# A minibinder for ribosomal protein S8, round by round

Our target is ribosomal protein S8 from Blastocystis.

Target sequence: MLTLVSIINTINNAILAKKSKVIIFKFNNFSLNVLKILQELNVIESFIINSSFTSCKIYLYTTNFFFSKIVCITKPSKFIYYSKNDLIKLRSLDLFNDYILSIDNYKNKAIVTIDEAIRLNKGGLLLLKIIRNV

Starting minibinder: HITLKELKEQLIELKERLERVQEYSKKKNKIFLLIRRVNRLIKLIDDSDESDEDVKELVQNNIKAIREIIKELQ

Structure prediction before any mutation:
Amino acid sequence: MLTLVSIINTINNAILAKKSKVIIFKFNNFSLNVLKILQELNVIESFIINSSFTSCKIYLYTTNFFFSKIVCITKPSKFIYYSKNDLIKLRSLDLFNDYILSIDNYKNKAIVTIDEAIRLNKGGLLLLKIIRNV
Amino acid sequence: HITLKELKEQLIELKERLERVQEYSKKKNKIFLLIRRVNRLIKLIDDSDESDEDVKELVQNNIKAIREIIKELQ
Repeated sequence: MLTLVSIINTINNAILAKKSKVIIFKFNNFSLNVLKILQELNVIESFIINSSFTSCKIYLYTTNFFFSKIVCITKPSKFIYYSKNDLIKLRSLDLFNDYILSIDNYKNKAIVTIDEAIRLNKGGLLLLKIIRNV
Repeated sequence: HITLKELKEQLIELKERLERVQEYSKKKNKIFLLIRRVNRLIKLIDDSDESDEDVKELVQNNIKAIREIIKELQ
């Protein structure tokens, strides 16, 4: 959780500063799976891990077309579980924003969007809110 | 009582309207996100059972909201 929060703060600050890229040096499989979803949602353009796995370069959009702000919902001291019904209510109220969750998928935890969680008929831990400038 | 098929037909119609507005509107990012929302709702319908009234309500609420936004963009 602390690693994810640090990465999210770095991305948010870089977006605000209109940087085209940032480099992070502390990450794990959990945070990389979150970056994959952020790329799918057009919050970041792409990311590349160096061959020695010591750094990750994150490329950002240079235009305001995909401008986004990321809000960390989960903190180390606060975990909020949302049922499928809770997710449906949340999605009904929020047409443009996106949400990222951790769900239990058999023996593994998976990182998914709220739309995917609803489609899979799963509740989970709400991690992030993605706010769009529309 | 509305069916998932009828809801999907409404979503396809909304997608076509959004694609037409996208060609001339200055609000291109909003329209992009709305088209994404419609595509995700279609996928949700394709994977849902006709008995899932919560999915139907979600789709209906989103269709209503999208129609209102299209009126503002036209």

Every structure and outcome we discuss comes from computation, with nothing measured at the bench.

## The patch around target F65, F66 and F96

We begin with K30R+N62F, which is predicted to destabilize the complex severely. In the starting binder, K30 on the second helix lies against target F96 and V134, and N62 on the third helix touches target L95. The variant cannot be placed reliably on the target, so we have no new contacts to inspect. The starting sequence remains our working design.

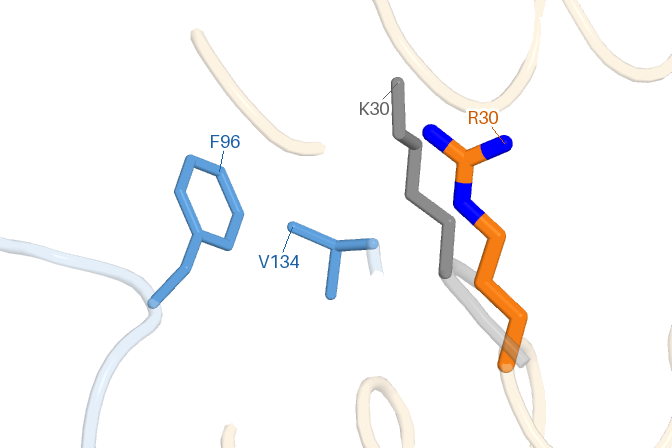
K30R beside target F96 and V134, with the old side chain in gray, the new one in orange and target residues in blue. Throughout, dashed lines are the polar contacts of just the one model drawn; the discussion ignores those that don't recur across predictions.

Round two, N29I+I66W, comes out far behind in the prediction. Binder N29, on the second helix, rests on target F65 and hydrogen bonds to the backbone of target N133, while I66, on the third, meets target L95. Isoleucine's side chain cannot make that bond, and tryptophan needs much more room. Either could matter, but the variant's position is too uncertain to tell.

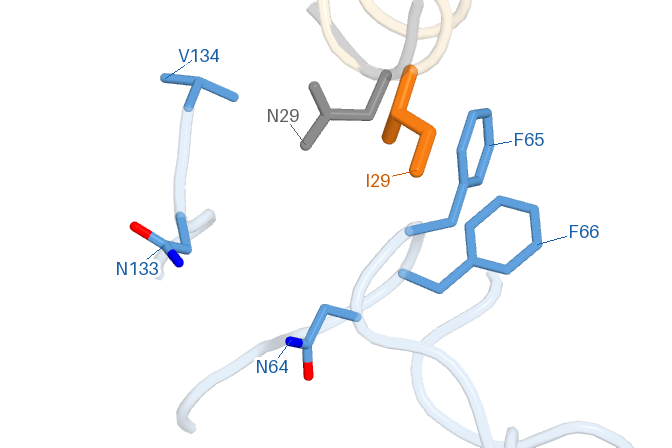
N29I, with the variant laid onto the earlier design's pose, near target F65, F66 and N133.

With K30E+F32Y in round three, computed binding goes down sharply. We have reversed a charge beside target F96 and V134, and added a hydroxyl to the second-helix ring that sits against target F65 and F66. These greasy surroundings may suit the new groups poorly, though no dependable arrangement emerges to confirm it.

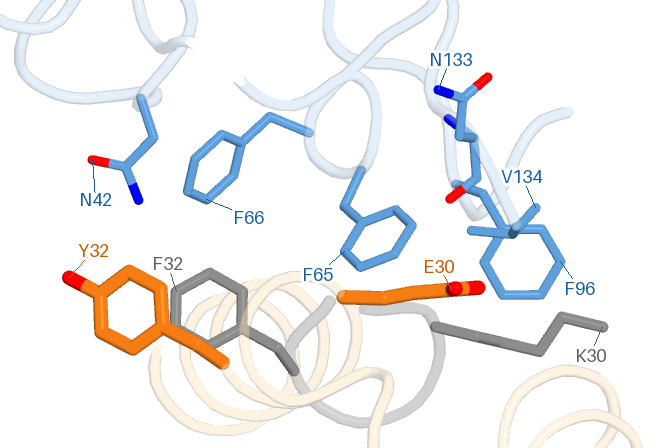
K30E+F32Y among target F65, F66, F96 and V134.

Round four brings F32W+L34F, which is expected to hurt a great deal. Binder F32 starts against target F65 and F66, and binder L34 against target L95 and F96. Both substitutions stay hydrophobic but add bulk, and the prediction no longer settles on a binding mode. Crowding is one possible reason.

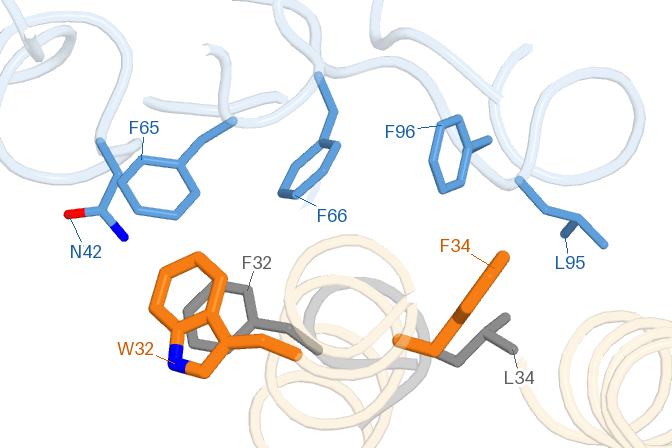
F32W+L34F next to target F65, F66, L95 and F96.

In round five, N29D+D52E is computed to be strongly unfavorable. Aspartate removes the amide with which binder N29 reaches the backbone of target N133. Glutamate lengthens binder D52, a loop residue that forms a salt bridge with target K84. Both changes look modest, and without a trustworthy structure we cannot apportion the loss.

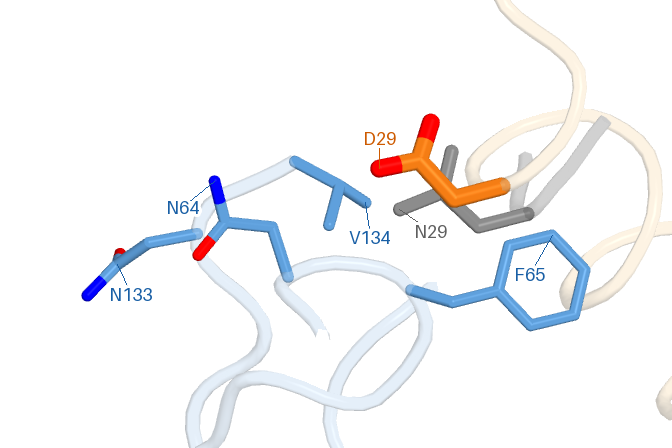
N29D near target N64, F65, N133 and V134.

Round six, K30E+L33R, also falls far behind in the prediction, with no clear placement. Binder K30 and L33 both lean on target F96, and L33 touches target R132 as well. Arginine there would bring positive charge up to another arginine, a plausible cost. We carry none of these substitutions forward.

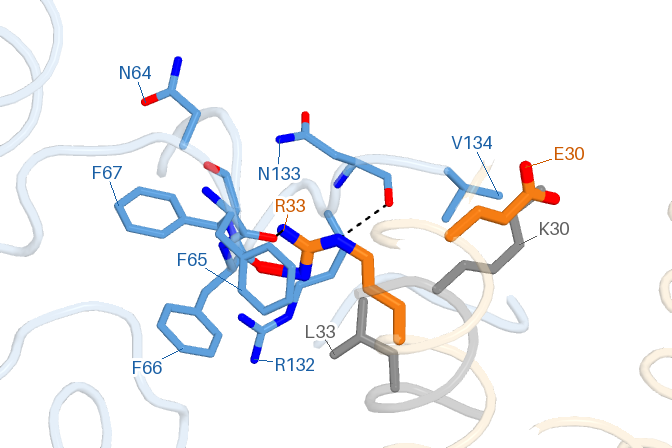
K30E+L33R with target F65, F66, R132 and V134.

## The binder's loop and third helix

Round seven is D52N+N61D, and computed binding goes up by a large margin. In the loop, position 52 gives up its salt bridge to target K84, and the neutral asparagine hydrogen bonds to the backbone of target R119. On the third helix, N61 only grazes target S92, whereas D61 sits against it and makes a hydrogen bond. A carboxylate is a good acceptor for a serine hydroxyl.

Notice how far the changes spread. Binder L33 reaches target V134, and binder R36 and R40 gain salt bridges to target D98 and E40, respectively. Meanwhile binder F32 leaves target F65, L34 leaves target L95, and R36 loses its bond to target N42. The binder seems to reseat itself, and we cannot credit either substitution alone. Both enter the working design.

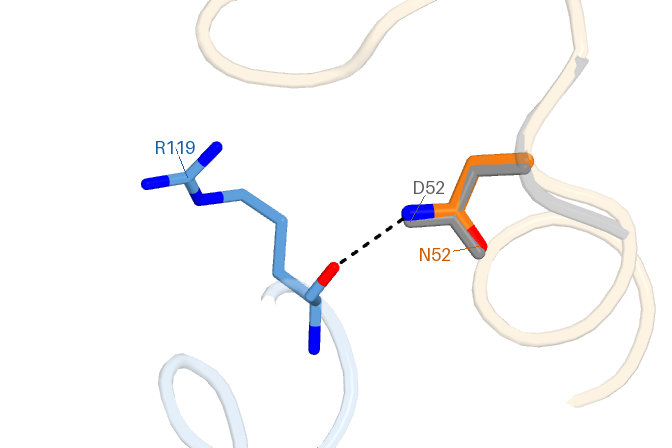
D52N beside target R119, with the old binder laid onto the new pose.

## Along the binder's second helix

Round eight, F32L+R40V, is predicted to destabilize the complex greatly. Binder F32 touches target F66, but leucine finds no lasting partner. Valine at 40 trades the salt bridge with target E40 for simple contact with target D115. A nonpolar group offers a carboxylate little, which may contribute to the loss, even though binder L33 picks up target F66.

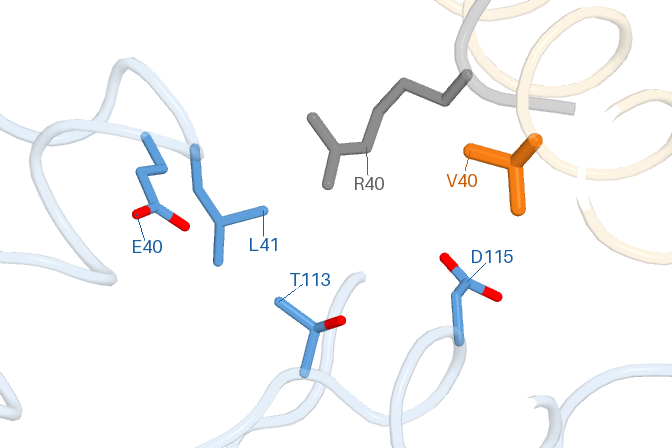
R40V among target E40, L41, T113 and D115.

In round nine, K30R+R36Y leaves computed binding about where it is. Arginine at 30 keeps target V134 but lets go of target F96. Tyrosine at 36 preserves a hydrogen bond to the backbone of target L41 and loses the salt bridge to target D98. In return it touches target F66 and hydrogen bonds to target R132, previously an uncomfortable neighbor of like charge. The gains and losses may cancel, and the working design stays as it is.

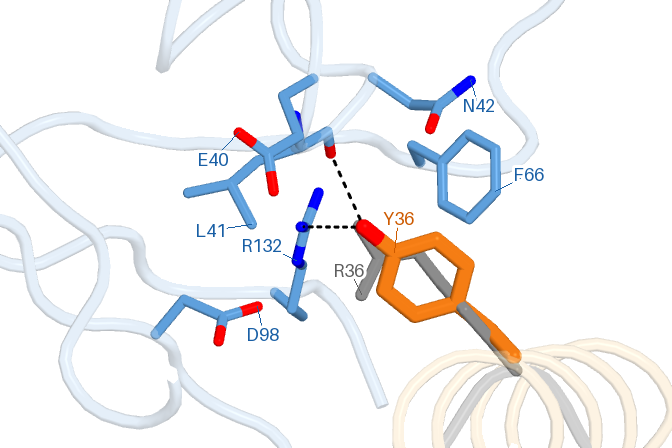
R36Y with target L41, F66, D98 and R132.

Round ten, N29L+F32I, is expected to hurt. Binder N29 in the working design hydrogen bonds to the backbones of target F65 and N133; leucine touches both but bonds to neither. Isoleucine at 32 loses its hold on target F66, and the salt bridges from binder R36 and R40 to target D98 and E40 disappear too. Hydrophobic contact apparently does not repay these losses.

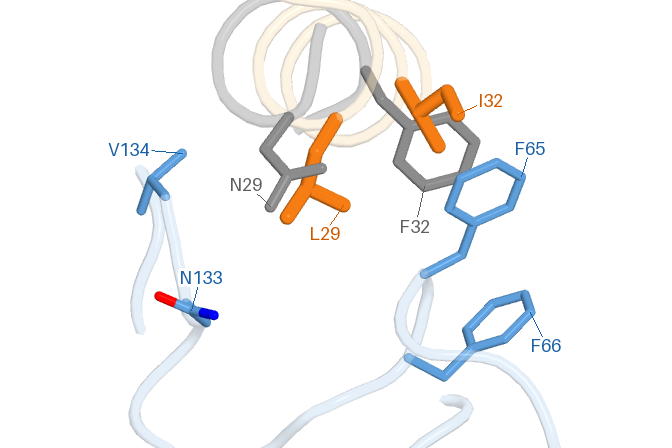
N29L+F32I beside target F65, F66, N133 and V134.

F32M+L44I, in round eleven, is computed to be highly unfavorable. Methionine at 32 contacts target F65 in place of F66. Binder L44 spans target D115 and R119, while isoleucine, branched closer to the backbone, reaches only D115. Binder L33 gains target F66. Such small shifts do not readily explain so large a drop.

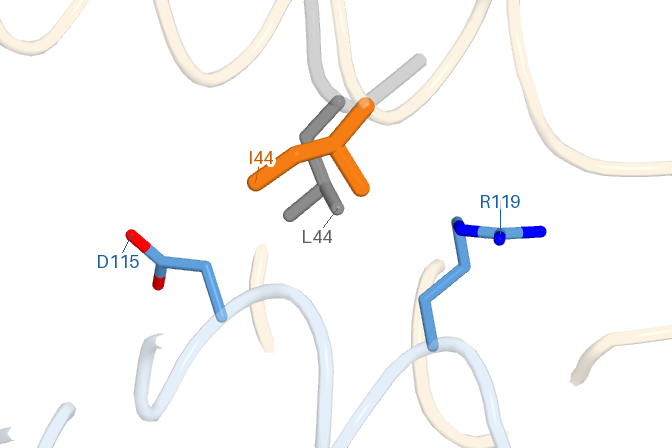
L44I next to target D115 and R119.

## Around target R91

Round twelve, N29V+L58Y, comes out behind in the prediction. Valine at 29 still touches target F65 but forfeits the hydrogen bonds to the target's backbone. On the third helix, L58 lies along target R91, whereas the larger tyrosine meets target I88. Elsewhere, binder K30 and L33 lose target V134, and R36 exchanges target D98 for contacts with target L41 and N42. Either substitution could be unsettling the fit.

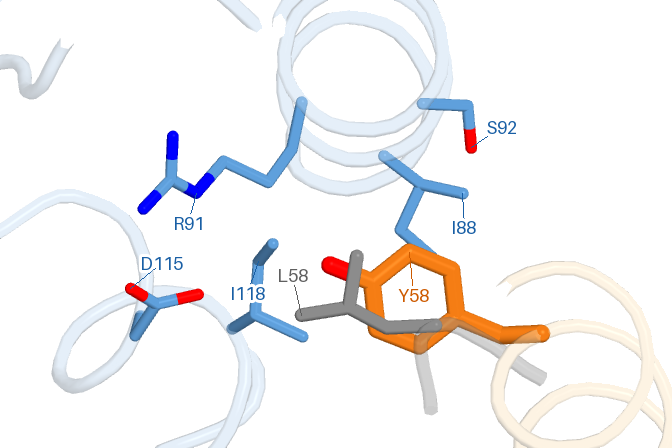
L58Y among target I88, R91, S92 and I118.

For K30R+R37F in round thirteen, computed binding goes down steeply, and the binder has no well-defined position. Binder R37 normally stretches along target R91 and L95 and, despite the like charge of R91, forms a salt bridge with target D115. Phenylalanine cannot supply that bridge. Since K30R, beside target F96 and V134, is tolerated in round nine, suspicion falls on R37F, though it is never tested alone.

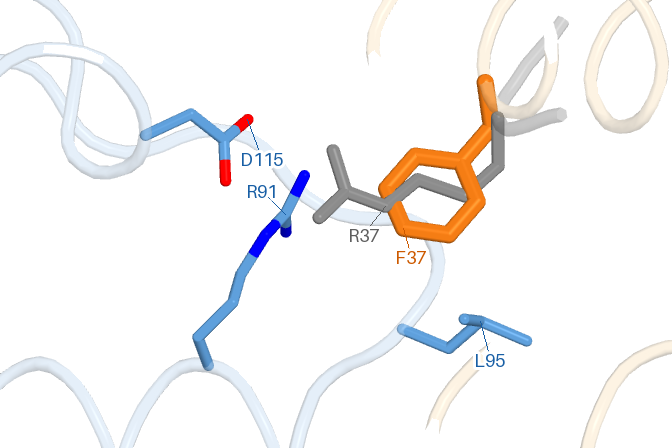
R37F beside target R91, L95 and D115.

Round fourteen, R37Y+L58F, is likewise expected to hurt badly. Rings replace both binder side chains that lie against target R91, and again the charge that pairs with target D115 is gone. We get no reliable structure, but the result fits a preference for arginine at 37.

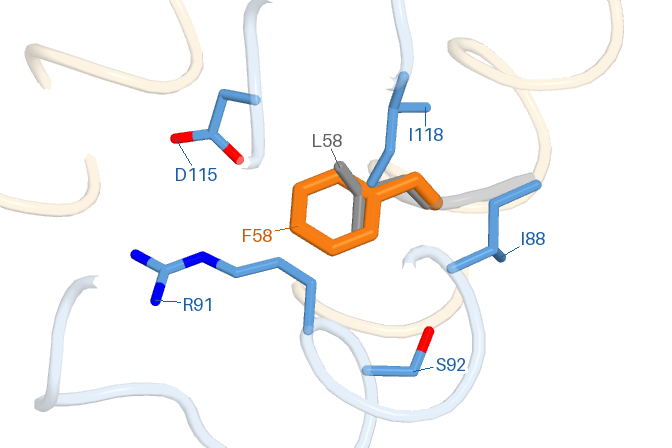
L58F, with the variant laid onto the earlier design's pose, near target I88, R91 and S92.

In round fifteen, F32M+R40Q is predicted to stabilize the complex. This time methionine keeps the contact that binder F32 makes with target F66. Glutamine at 40 gives up the salt bridge to target E40 and hydrogen bonds to target R91 and D98. An amide both donates and accepts, so it may suit a spot between opposite charges. Binder L33 also gains target F66, and binder N62 bonds to the backbone of target R91.

Recall that F32M also appears in round eleven, on the same background. The contrast tells us that its partner matters, but not what methionine does alone. Both substitutions join the working design.

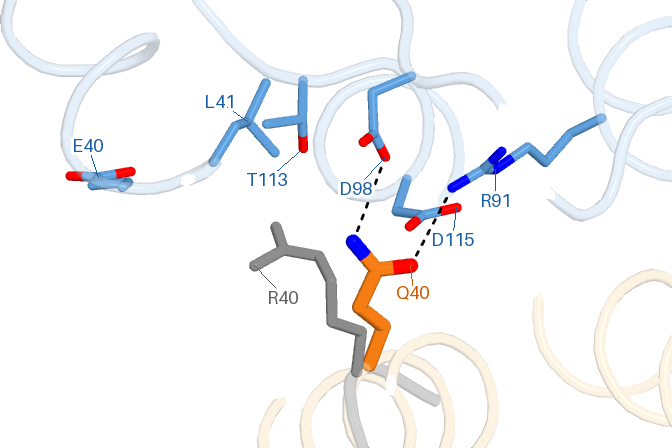
R40Q among target E40, R91, D98 and D115.

## Near target R132 and R119

Round sixteen, R36Y+D47K, comes out roughly level in the prediction. Tyrosine again keeps the bond to the backbone of target L41 and surrenders the salt bridge to target D98, here touching target F66 and bonding to target N42 and R132. Farther along the second helix, lysine at 47 removes a like-charge pairing with target E116, but exchanges a backbone hydrogen bond with target R119 for plain contact. Binder N29 loses its bond to target N133. It looks like another even trade, and we keep neither substitution.

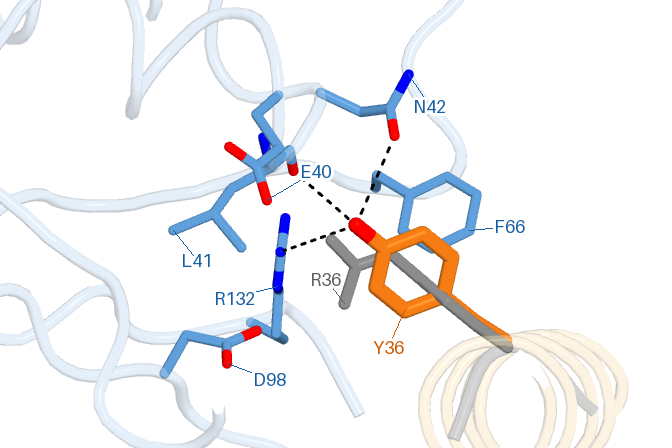
R36Y near target L41, N42, F66 and R132.

With L33M+D47E in round seventeen, computed binding is essentially unchanged. Methionine fills the same site as leucine, among target F66, F96, R132 and V134. Glutamate, like aspartate, sits near target E116 and keeps the backbone bond with target R119. Binder L58 gains target I118, while binder N29, K30 and R36 give up some contact. Similar chemistry seems to give a similar result, and the working design stands.

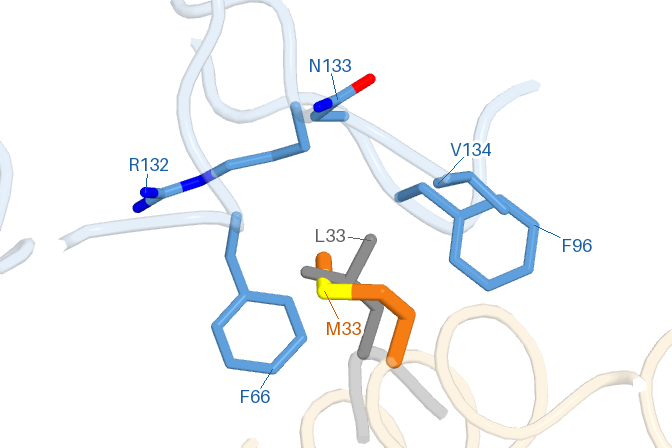
L33M surrounded by target F66, F96, R132 and V134.

## The whole interface

Our best design overall is the one from round fifteen. It carries F32M+R40Q+D52N+N61D and comes out far ahead of the start in the prediction, with a confidently modelled interface.

Final sequence: HITLKELKEQLIELKERLERVQEYSKKKNKIMLLIRRVNQLIKLIDDSDESNEDVKELVQDNIKAIREIIKELQ

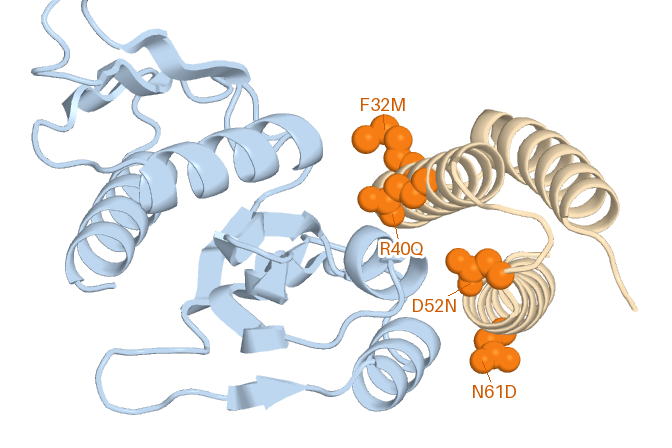
The final complex, with the target in pale blue, the binder in pale orange and side chains that differ from the start as orange spheres.

So what does this target want? Substitutions always come in pairs here, so preferences at single positions are inferences. The predictions favor hydrophobic cover over target F66, L95 and F96: methionine or phenylalanine at binder position 32, leucine or methionine at 33, and binder L34, I66 and I69 alongside. Binder L44 and L58 extend the contact to target R119 and R91.

Around that surface, they favor well-placed polar groups on the binder: N29 for the backbone of target N133, R37 for target D115, Q40 between target R91 and D98, and N52 together with D61 for target R119 and S92. Position 36 appears to accept arginine or tyrosine, and 47 either charge.

The predictions argue against replacing the amide at 29, putting glutamate at 30 or arginine at 33, placing beta-branched side chains at 32, 40 or 44, and introducing aromatic rings at 34, 37, 58, 62 or 66.